A Worked Example: An Antibody Fv Against a DUF2004 Domain-Containing Protein

The target is a DUF2004 domain-containing protein from Acinetobacter.

Target sequence: MNKELSARAVLQQAAINSTHPFHNAILEFIQHHLDEIETSYWQKYFHTAQPSLIQVVEKLEFKSNTLPDDELDIEEMTYYENHLDFSLPDEISQYVICVVFEEDSIIDVCMES

Starting binder, heavy chain (HC) and light chain (LC), each numbered sequentially from its first residue: VH: DVQLKQSGPGLVQPSQSLSITCTVSGFPLSLGNWHWVRQSPGKGLEWLGVIKPLGETHYNAAFISRLTISKDNSKSQVFFKMNSLQANDTGIYYCGRLRSSSNLDYWGQGTSVTVSS VL: DIQMTQTTSSLSASLGDRVTISCRASQDIKKFLNWYQQKPDGTVKLLIYYASLLYSGVPSRFSGSGSGTDYSLTISNLEQEDIATYFCQQDHDYPWTFGGGTKLEIK

The predicted pose of the binder on its target:
């Protein structure tokens, strides 16, 4: 299963459904950045001063691990296979949304730095 | 269902070491951040440190010289050790799970520690 | 270190009341503020995170607000089970620090 595609699907579901278990993780991330980043960024990348949760989620960029495989041990490889980080466009923020897997199941969505 | 169950002695002699084990069920230890917090009459709640998924630790500077946090993923256990206890280290010690960037959503039941003569 | 101050250490109120517990940070913590409830038996539960987001399963009579350095927890329609000590905690910077707590008693 493609974990990036699964992660993006869950983030979208969490963004549109206010009762979703991970909805508040999306809220925390987006509210923080709406508070801290200038309106001109939102106009440039989202064509609005107040993007919706789903608008932001749809433009998140996947941040893959760039270290060579031969520099990672088995625990590190397992960790990066199970922790998928997504960021706002143009690397404007130190924070990411991290989607955490156990095997093929998503068990957590959280804001990380 | 996530549970954190703590074990360890309640009475410690001055200058001795304190060891507490936090046993976790319902969540993989290797995917979590495991924090320790204590509560004392004189200082209230104090954050002591964390062990991250890949084993990196961060300690409160006030405790770094005498505190060790470690874990064994295969046993689902987090270990807390603090050396050179004195009377002002008396309090309740908690382990906790960090679910993400900053909220301790599951806490252990607490280990009451008394440092006495 | 960021100091967290809860100036009210003890608060007494009647069932059904609305109470507000205040918390002040020594610097801007950008809404990285959590509220915990500690019951008399020592059990600790997360109530609110990121200043105003309600943790799953927490009754809606609990709410949080604030920004910058000034934050508050509000409990509406006070119930007997709300007898507890309430702590704010910042997680903006290490070391994480807690307020001194506000003990809520019901008349």
């Amino acid at each position: 299963m493609n974990k990036e595609l699964s992660a993006r699907a869950v983030l979208q579901q969490a963004a549109i459904n206010s009762t979703h278990p991970f909805h508040n993780a999306i809220l925390e991330f987006i509210q923080h950045h709406l508070d801290e980043i200038e309106t001109s960024y939102w106009q440039k990348y989202f064509h609005t001063a107040q993007p919706s949760l789903i608008q932001v989620v749809e433009k998140l960029e996947f941040k893959s691990n760039t270290l060579p495989d031969d520099e990672l041990d088995i625990e590190e490889m397992t960790y990066y296979e199970n922790h998928l980080d997504f960021s706002l466009p143009d690397e404007i923020s130190q924070y990411v949304i991290c989607v955490v897997f156990e095997e093929d199941s998503i068990i957590d969505v959280c804001m990380e730095s | 269902d996530v549970q954190l169950k703590q074990s360890g002695p309640g009475l410690v002699q001055p200058s001795q070491s304190l060891s507490i084990t936090c046993t976790v069920s319902g969540f993989p230890l290797s995917l979590g951040n495991w924090h320790w917090v204590r509560q004392s009459p004189g200082k209230g709640l104090e954050w002591l440190g964390v062990i991250k998924p890949l084993g990196e630790t961060h300690y409160n500077a006030a405790f770094i010289s005498r505190l060790t946090i470690s874990k064994d993923n295969s046993k689902s256990q987090v270990f807390f050790k603090m050396n050179s206890l004195q009377a002002n280290d008396t309090g309740i010690y908690y382990c906790g799970r960090l679910r993400s960037s900053s909220n301790l959503d599951y806490w252990g039941q607490g280990t009451s520690v008394t440092v006495s003569s | 270190d960021i100091q967290m101050t809860q100036t009210t250490s003890s608060l007494s109120a009647s069932l059904g009341d609305r109470v507000t517990i205040s918390c002040r940070a020594s610097q801007d913590i950008k809404k990285f503020l959590n509220w915990y409830q500690q019951k008399p038996d020592g059990t600790v539960k997360l109530l609110i995170y990121y200043a105003s987001l309600l943790y799953s399963g927490v009754p809606s009579r609990f709410s949080g607000s604030g920004s910058g350095t000034d934050y508050s927890l509000t409990i509406s329609n006070l119930e007997q089970e709300d007898i507890a000590t309430y702590f704010c905690q910042q997680d903006h910077d290490y070391p994480w620090t807690f307020g001194g707590g506000t003990k809520l008693e019901i008349k």

Every structure and every binding outcome below was computed from modelled interfaces; none was measured.

Round 1. Here's what HC L31→R, S100→D and S101→N did to this binder: together they lowered predicted affinity by a large margin, so the starting design remained the baseline. In it, L31 packed against target E102, and S100 against target C110. S101 packed against target M111 and held it through two hydrogen bonds, one between the two backbones and one from the serine side chain to the M111 backbone. The variant could not be placed reliably, so its new contacts are unknown. One possible factor was the negative charge of D100, brought close to target D108, but the three substitutions were not separated.

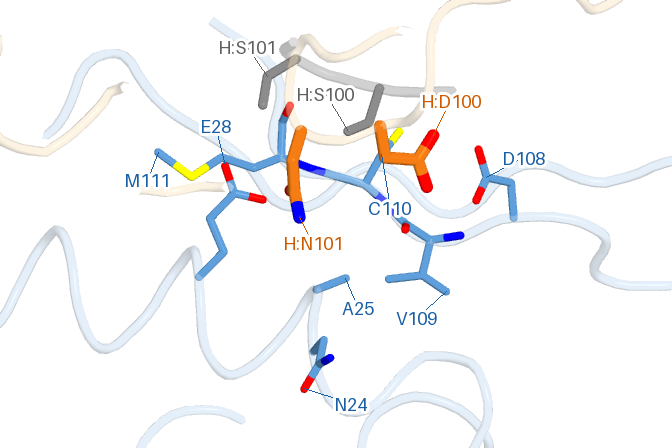
HC S100→D and S101→N near target D108, C110 and M111, with old side chains in gray, new ones in orange and target residues in blue. Throughout, dashed lines are the polar contacts of just the one model drawn; a bond that most other predictions lack is treated as absent in the text.

Round 2. Incorporating HC R99→K with LC F32→Y and L53→P was predicted to reduce affinity greatly, and the baseline stayed as it was. R99 had packed against target D108 and formed a salt bridge with it. F32 had rested on target H32, Y95 and M111, and L53 on target N24, L27 and E28. No dependable pose emerged for the variant. Lysine keeps arginine's positive charge, so a lost charge probably does not explain the drop. Which of the three substitutions did the damage could not be told from this round.

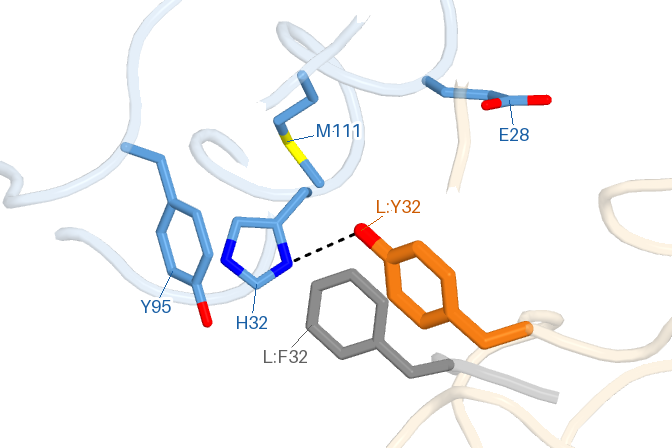
LC F32→Y beside target H32, Y95 and M111.

Round 3. Re: LC L54→E and D91→Y on this binder, the pair was predicted to bind the target more tightly and became the new baseline. Position 54 held target N24 through its own backbone, and that hydrogen bond survived the change of side chain. D91 had made no steady contact, whereas Y91 formed a hydrogen bond with target E28. Elsewhere, HC R99 lost its packing against target D108. A plausible reason for the gain is that tyrosine removed a negative charge near acidic E28 and supplied a polar group that could bond to it, though the pair was tested together.

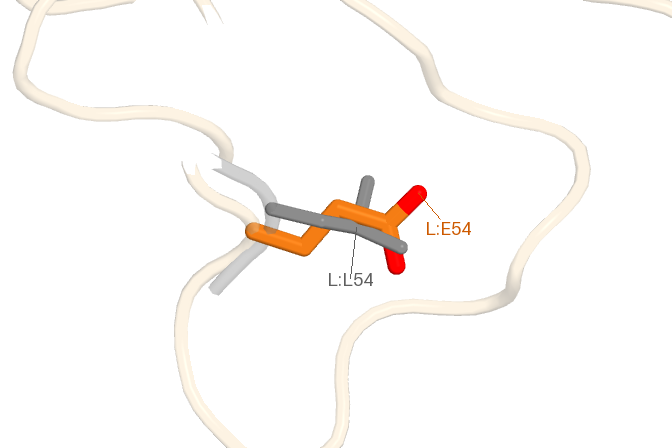
LC L54→E, with no target residue close enough to be drawn.

Round 4. Predicted affinity for the variant with HC E56→K and LC Y50→F and H92→L went up, and all three substitutions were carried forward. Position 56 made no steady contact before or after. Y50 had packed against target E28 and H32, with a side-chain hydrogen bond to the H32 backbone. F50 gave up that bond but kept the packing and extended it to target Q31. L92 only grazed target Y95, where H92 had touched nothing steadily. The hydrogen bond from Y50 was evidently dispensable in this combination, but the gain could not be assigned to any one substitution.

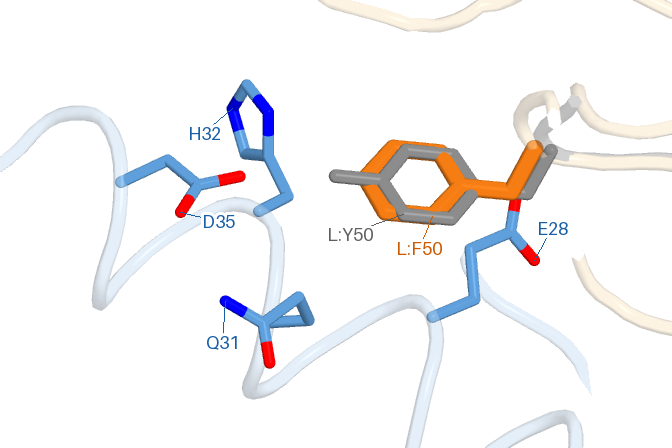
LC Y50→F near target E28, Q31 and H32.

Round 5. Here's what LC F32→Y, now alone, did to this binder: it lowered predicted affinity sharply, and the baseline was kept. F32 lay against target H32, Y95 and M111. Tyrosine retains the aromatic ring and adds only a hydroxyl group, yet the model lost its confidence in where the variant sat. The likely problem was that extra polar group in a space filled well by a plain ring. The result also showed that this substitution could have accounted for much of the failure in round 2.

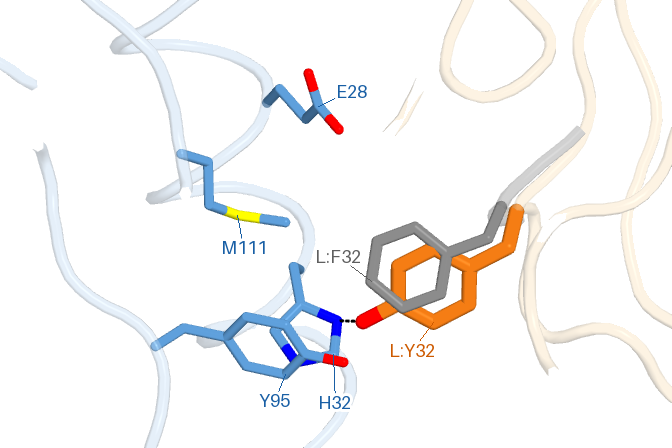
LC F32→Y, tested singly, beside target H32, Y95 and M111.

Round 6. Incorporating HC S101→D was predicted to reduce affinity, and the baseline did not change. S101 had shared a backbone-to-backbone hydrogen bond with target M111, and this was lost. D101 instead packed against target E112 and made side-chain hydrogen bonds to both the backbone and the side chain of target S113. Neighboring HC S100 lost its packing against E112. New hydrogen bonds did not make up for the change, perhaps because aspartate set one negative charge beside another at E112.

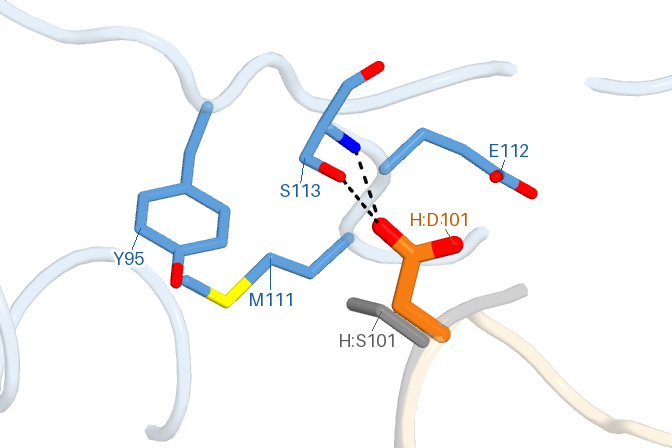
HC S101→D near target M111, E112 and S113.

Round 7. Re: LC F32→W on this binder, the variant was predicted to bind the target far more loosely, and F32 was retained. The phenylalanine still packed against target H32, Y95 and M111. Tryptophan is also aromatic and largely hydrophobic, but it is bulkier, and no trustworthy pose was found with it in place. Its size is the simplest explanation: the space that suited a phenylalanine ring may not have had room for a larger one.

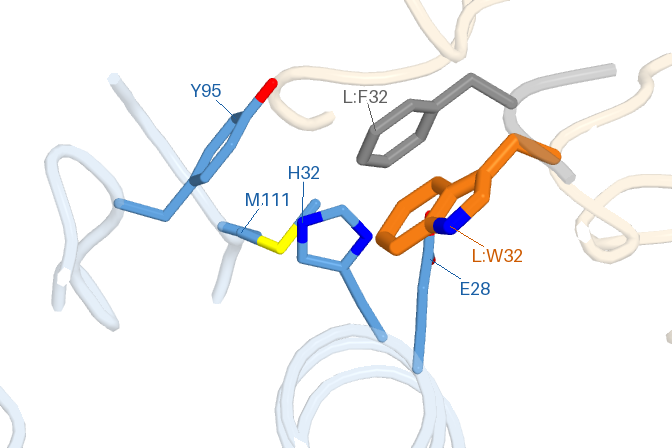
LC F32→W beside target H32, Y95 and M111.

Round 8. Predicted affinity for the variant with HC S101→N and LC F50→L went down steeply, leaving the baseline in place. S101 had contributed its backbone hydrogen bond with target M111, and F50 had packed against target E28, Q31 and H32. The variant's own contacts could not be read with any confidence. Leucine is hydrophobic but lacks the flat aromatic ring, which may have weakened the packing at position 50. Asparagine at 101 was equally suspect, and the round did not separate them.

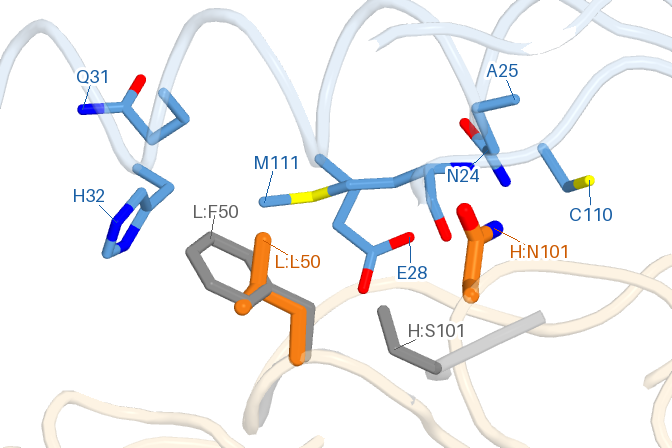
HC S101→N and LC F50→L near target M111, E28, Q31 and H32.

Round 9. Here's what LC E54→L did to this binder: it kept predicted affinity about the same, so the baseline, with E54, stood. This restored the starting residue at position 54. The backbone hydrogen bond to target N24 persisted, as expected for a bond that does not involve the side chain. Small packing contacts were lost elsewhere, from HC L31 to target V100 and from HC S100 to target E112. Since glutamate and leucine scored alike here, D91→Y was the likelier source of the gain in round 3, although other residues had changed since then.

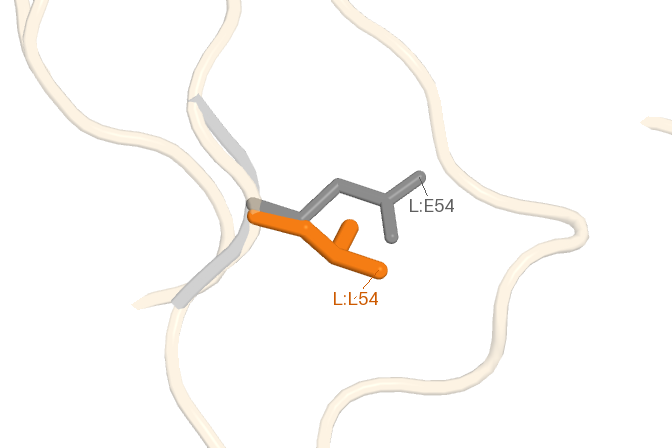
LC E54→L, with no target residue close enough to be drawn.

Round 10. Incorporating HC F27→Y was predicted not to alter affinity appreciably, and the baseline kept F27. Both residues packed against target I107. The only other recorded change was the loss of packing between HC S100 and target E112. The shared aromatic ring probably preserved the contact with isoleucine, while the added hydroxyl brought no visible benefit.

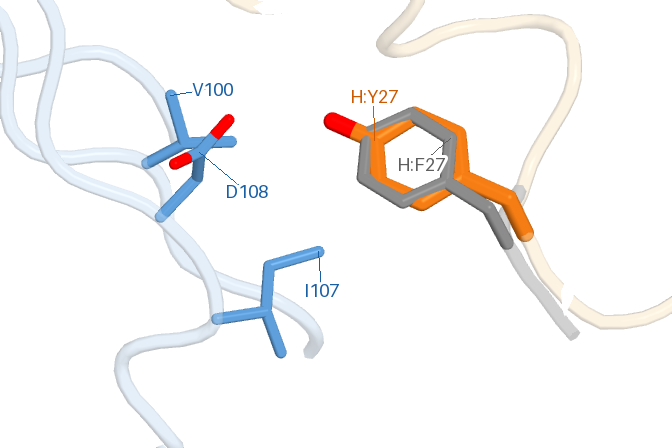
HC F27→Y near target I107, with V100 and D108 also drawn.

Round 11. Re: HC S100→T on this binder, the variant was predicted to bind the target more tightly and became the new baseline. S100 had packed against target C110 and E112. T100 made only light contact with target D108, V109 and C110. Threonine is just one methyl group larger than serine and is likewise uncharged, so the substitution was a gentle one. The contacts, which looked thinner rather than richer, did not explain the improvement.

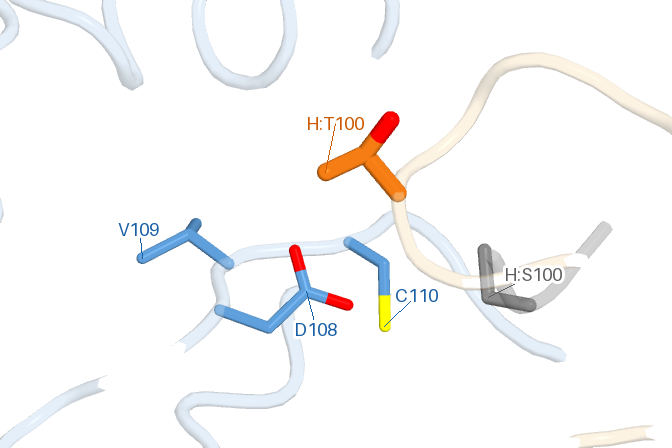
HC S100→T near target D108, V109 and C110.

Round 12. Predicted affinity for the LC Y49→A variant went up, and A49 was carried forward. Y49 had packed against target E28; the small alanine made no steady contact at all. HC R99 also lost its salt bridge with target D108. A design can therefore score better while giving up visible contacts. One possible reason is that removing the bulky tyrosine relieved crowding near E28.

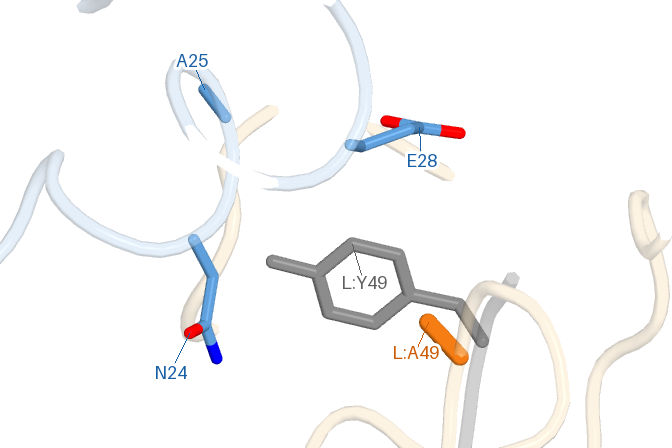
LC Y49→A near target N24, A25 and E28.

Round 13. Here's what HC R99→K and LC F32→W did to this binder: together they lowered predicted affinity by a large margin, and the baseline was unchanged. In this baseline R99 formed a salt bridge with target E28, and K99 preserved it. W32 likewise kept F32's packing against target H32, Y95 and M111. HC S102 even gained hydrogen bonds to target D108 and to the V109 backbone, while HC N73 lost one to target E75. These contacts did not account for so large a drop. Tryptophan had already failed alone in round 7, so its bulk was again a likely cause; the effect of lysine remained unresolved.

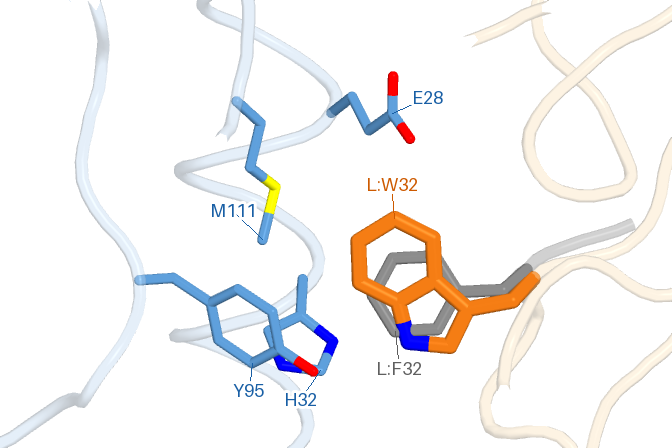
LC F32→W beside target H32, Y95 and M111, in the variant that also carried HC R99→K.

Round 14. Incorporating LC F32→P and Y55→L was predicted to reduce affinity greatly, and neither was kept. F32 had packed against target H32, Y95 and M111, and Y55 against target N24. The modelled variant settled into no dependable position. Proline has no aromatic ring to fill the space at 32, which probably contributed, but the share due to Y55→L could not be judged.

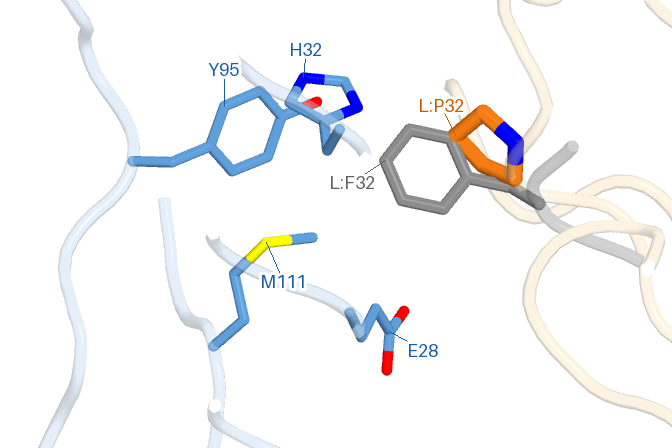
LC F32→P near target H32, Y95 and M111.

Round 15. Re: HC F27→L on this binder, the variant was predicted to bind the target about as well as the baseline, which kept F27. Leucine touched target I107 only lightly, where phenylalanine had packed against it. Nearby, HC L31 gained packing against I107 but lost it against target H83, and HC P28 lost its contact with I107. Leucine is still hydrophobic, which may be why the site tolerated it.

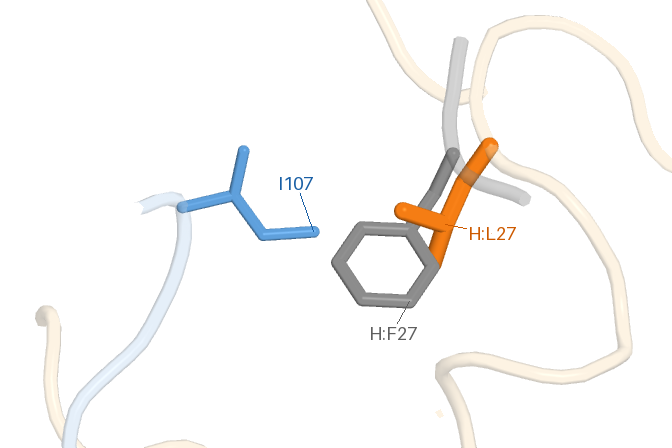
HC F27→L near target I107.

Round 16. Predicted affinity for the HC N33→Q variant went down, and N33 stayed. Both residues only brushed target E112. HC T100 gained packing against target A25, and HC S101 against target E28, but HC R97 lost its salt bridge with target D108. Glutamine carries the same amide group on a longer side chain, so the extra length may have disturbed the surroundings enough to cost that charge pair.

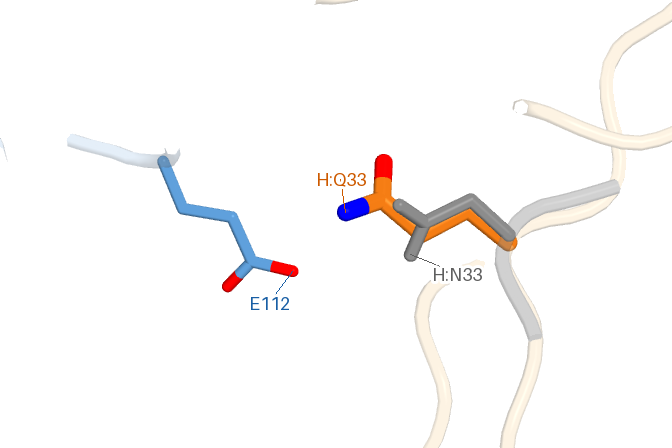
HC N33→Q near target E112.

The overall best was the baseline reached in round 12, predicted to be far better than the start. It carried HC E56→K and S100→T, with LC Y49→A, Y50→F, L54→E, D91→Y and H92→L.

Final binder, HC and LC: VH: DVQLKQSGPGLVQPSQSLSITCTVSGFPLSLGNWHWVRQSPGKGLEWLGVIKPLGKTHYNAAFISRLTISKDNSKSQVFFKMNSLQANDTGIYYCGRLRTSSNLDYWGQGTSVTVSS VL: DIQMTQTTSSLSASLGDRVTISCRASQDIKKFLNWYQQKPDGTVKLLIAFASLEYSGVPSRFSGSGSGTDYSLTISNLEQEDIATYFCQQYLDYPWTFGGGTKLEIK

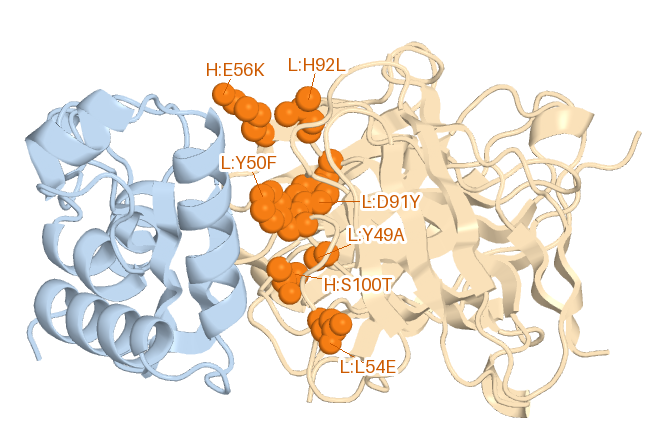
The whole final complex, with the target in pale blue, the binder in pale orange and the side chains changed from the start as orange spheres.

What this target wants from a binder

The predictions most clearly favored phenylalanine at LC 32, packed against target H32, Y95 and M111. Tyrosine and tryptophan each failed there alone, and proline failed in a pair. At LC 50, phenylalanine served well within a successful combination; leucine appeared only in a failed one.

The acidic target surface offered partners for positive charge: LC K30 with E36, LC K31 with D35, HC R97 with D108 and HC R99 with E28. The two LC lysines and R97 were never substituted, and R99→K was tried only alongside other changes, so their individual worth is untested. Added negative charge in HC 100–101 looked unwise: S101→D did worse alone, and S100→D was in a failed trio. Small, uncharged residues suited this stretch, with threonine favored at 100 and serine kept at 101.

Tyrosine at LC 91, bonded to E28, was probably helpful, while alanine was favored over tyrosine at LC 49. HC 27 accepted phenylalanine, tyrosine or leucine against I107, and HC 33 favored asparagine over the longer glutamine. LC 54 worked through its backbone and tolerated either side chain tried. Above all, contact lists alone were a poor guide: some favored substitutions gave contacts up, and one failed variant kept nearly all of them.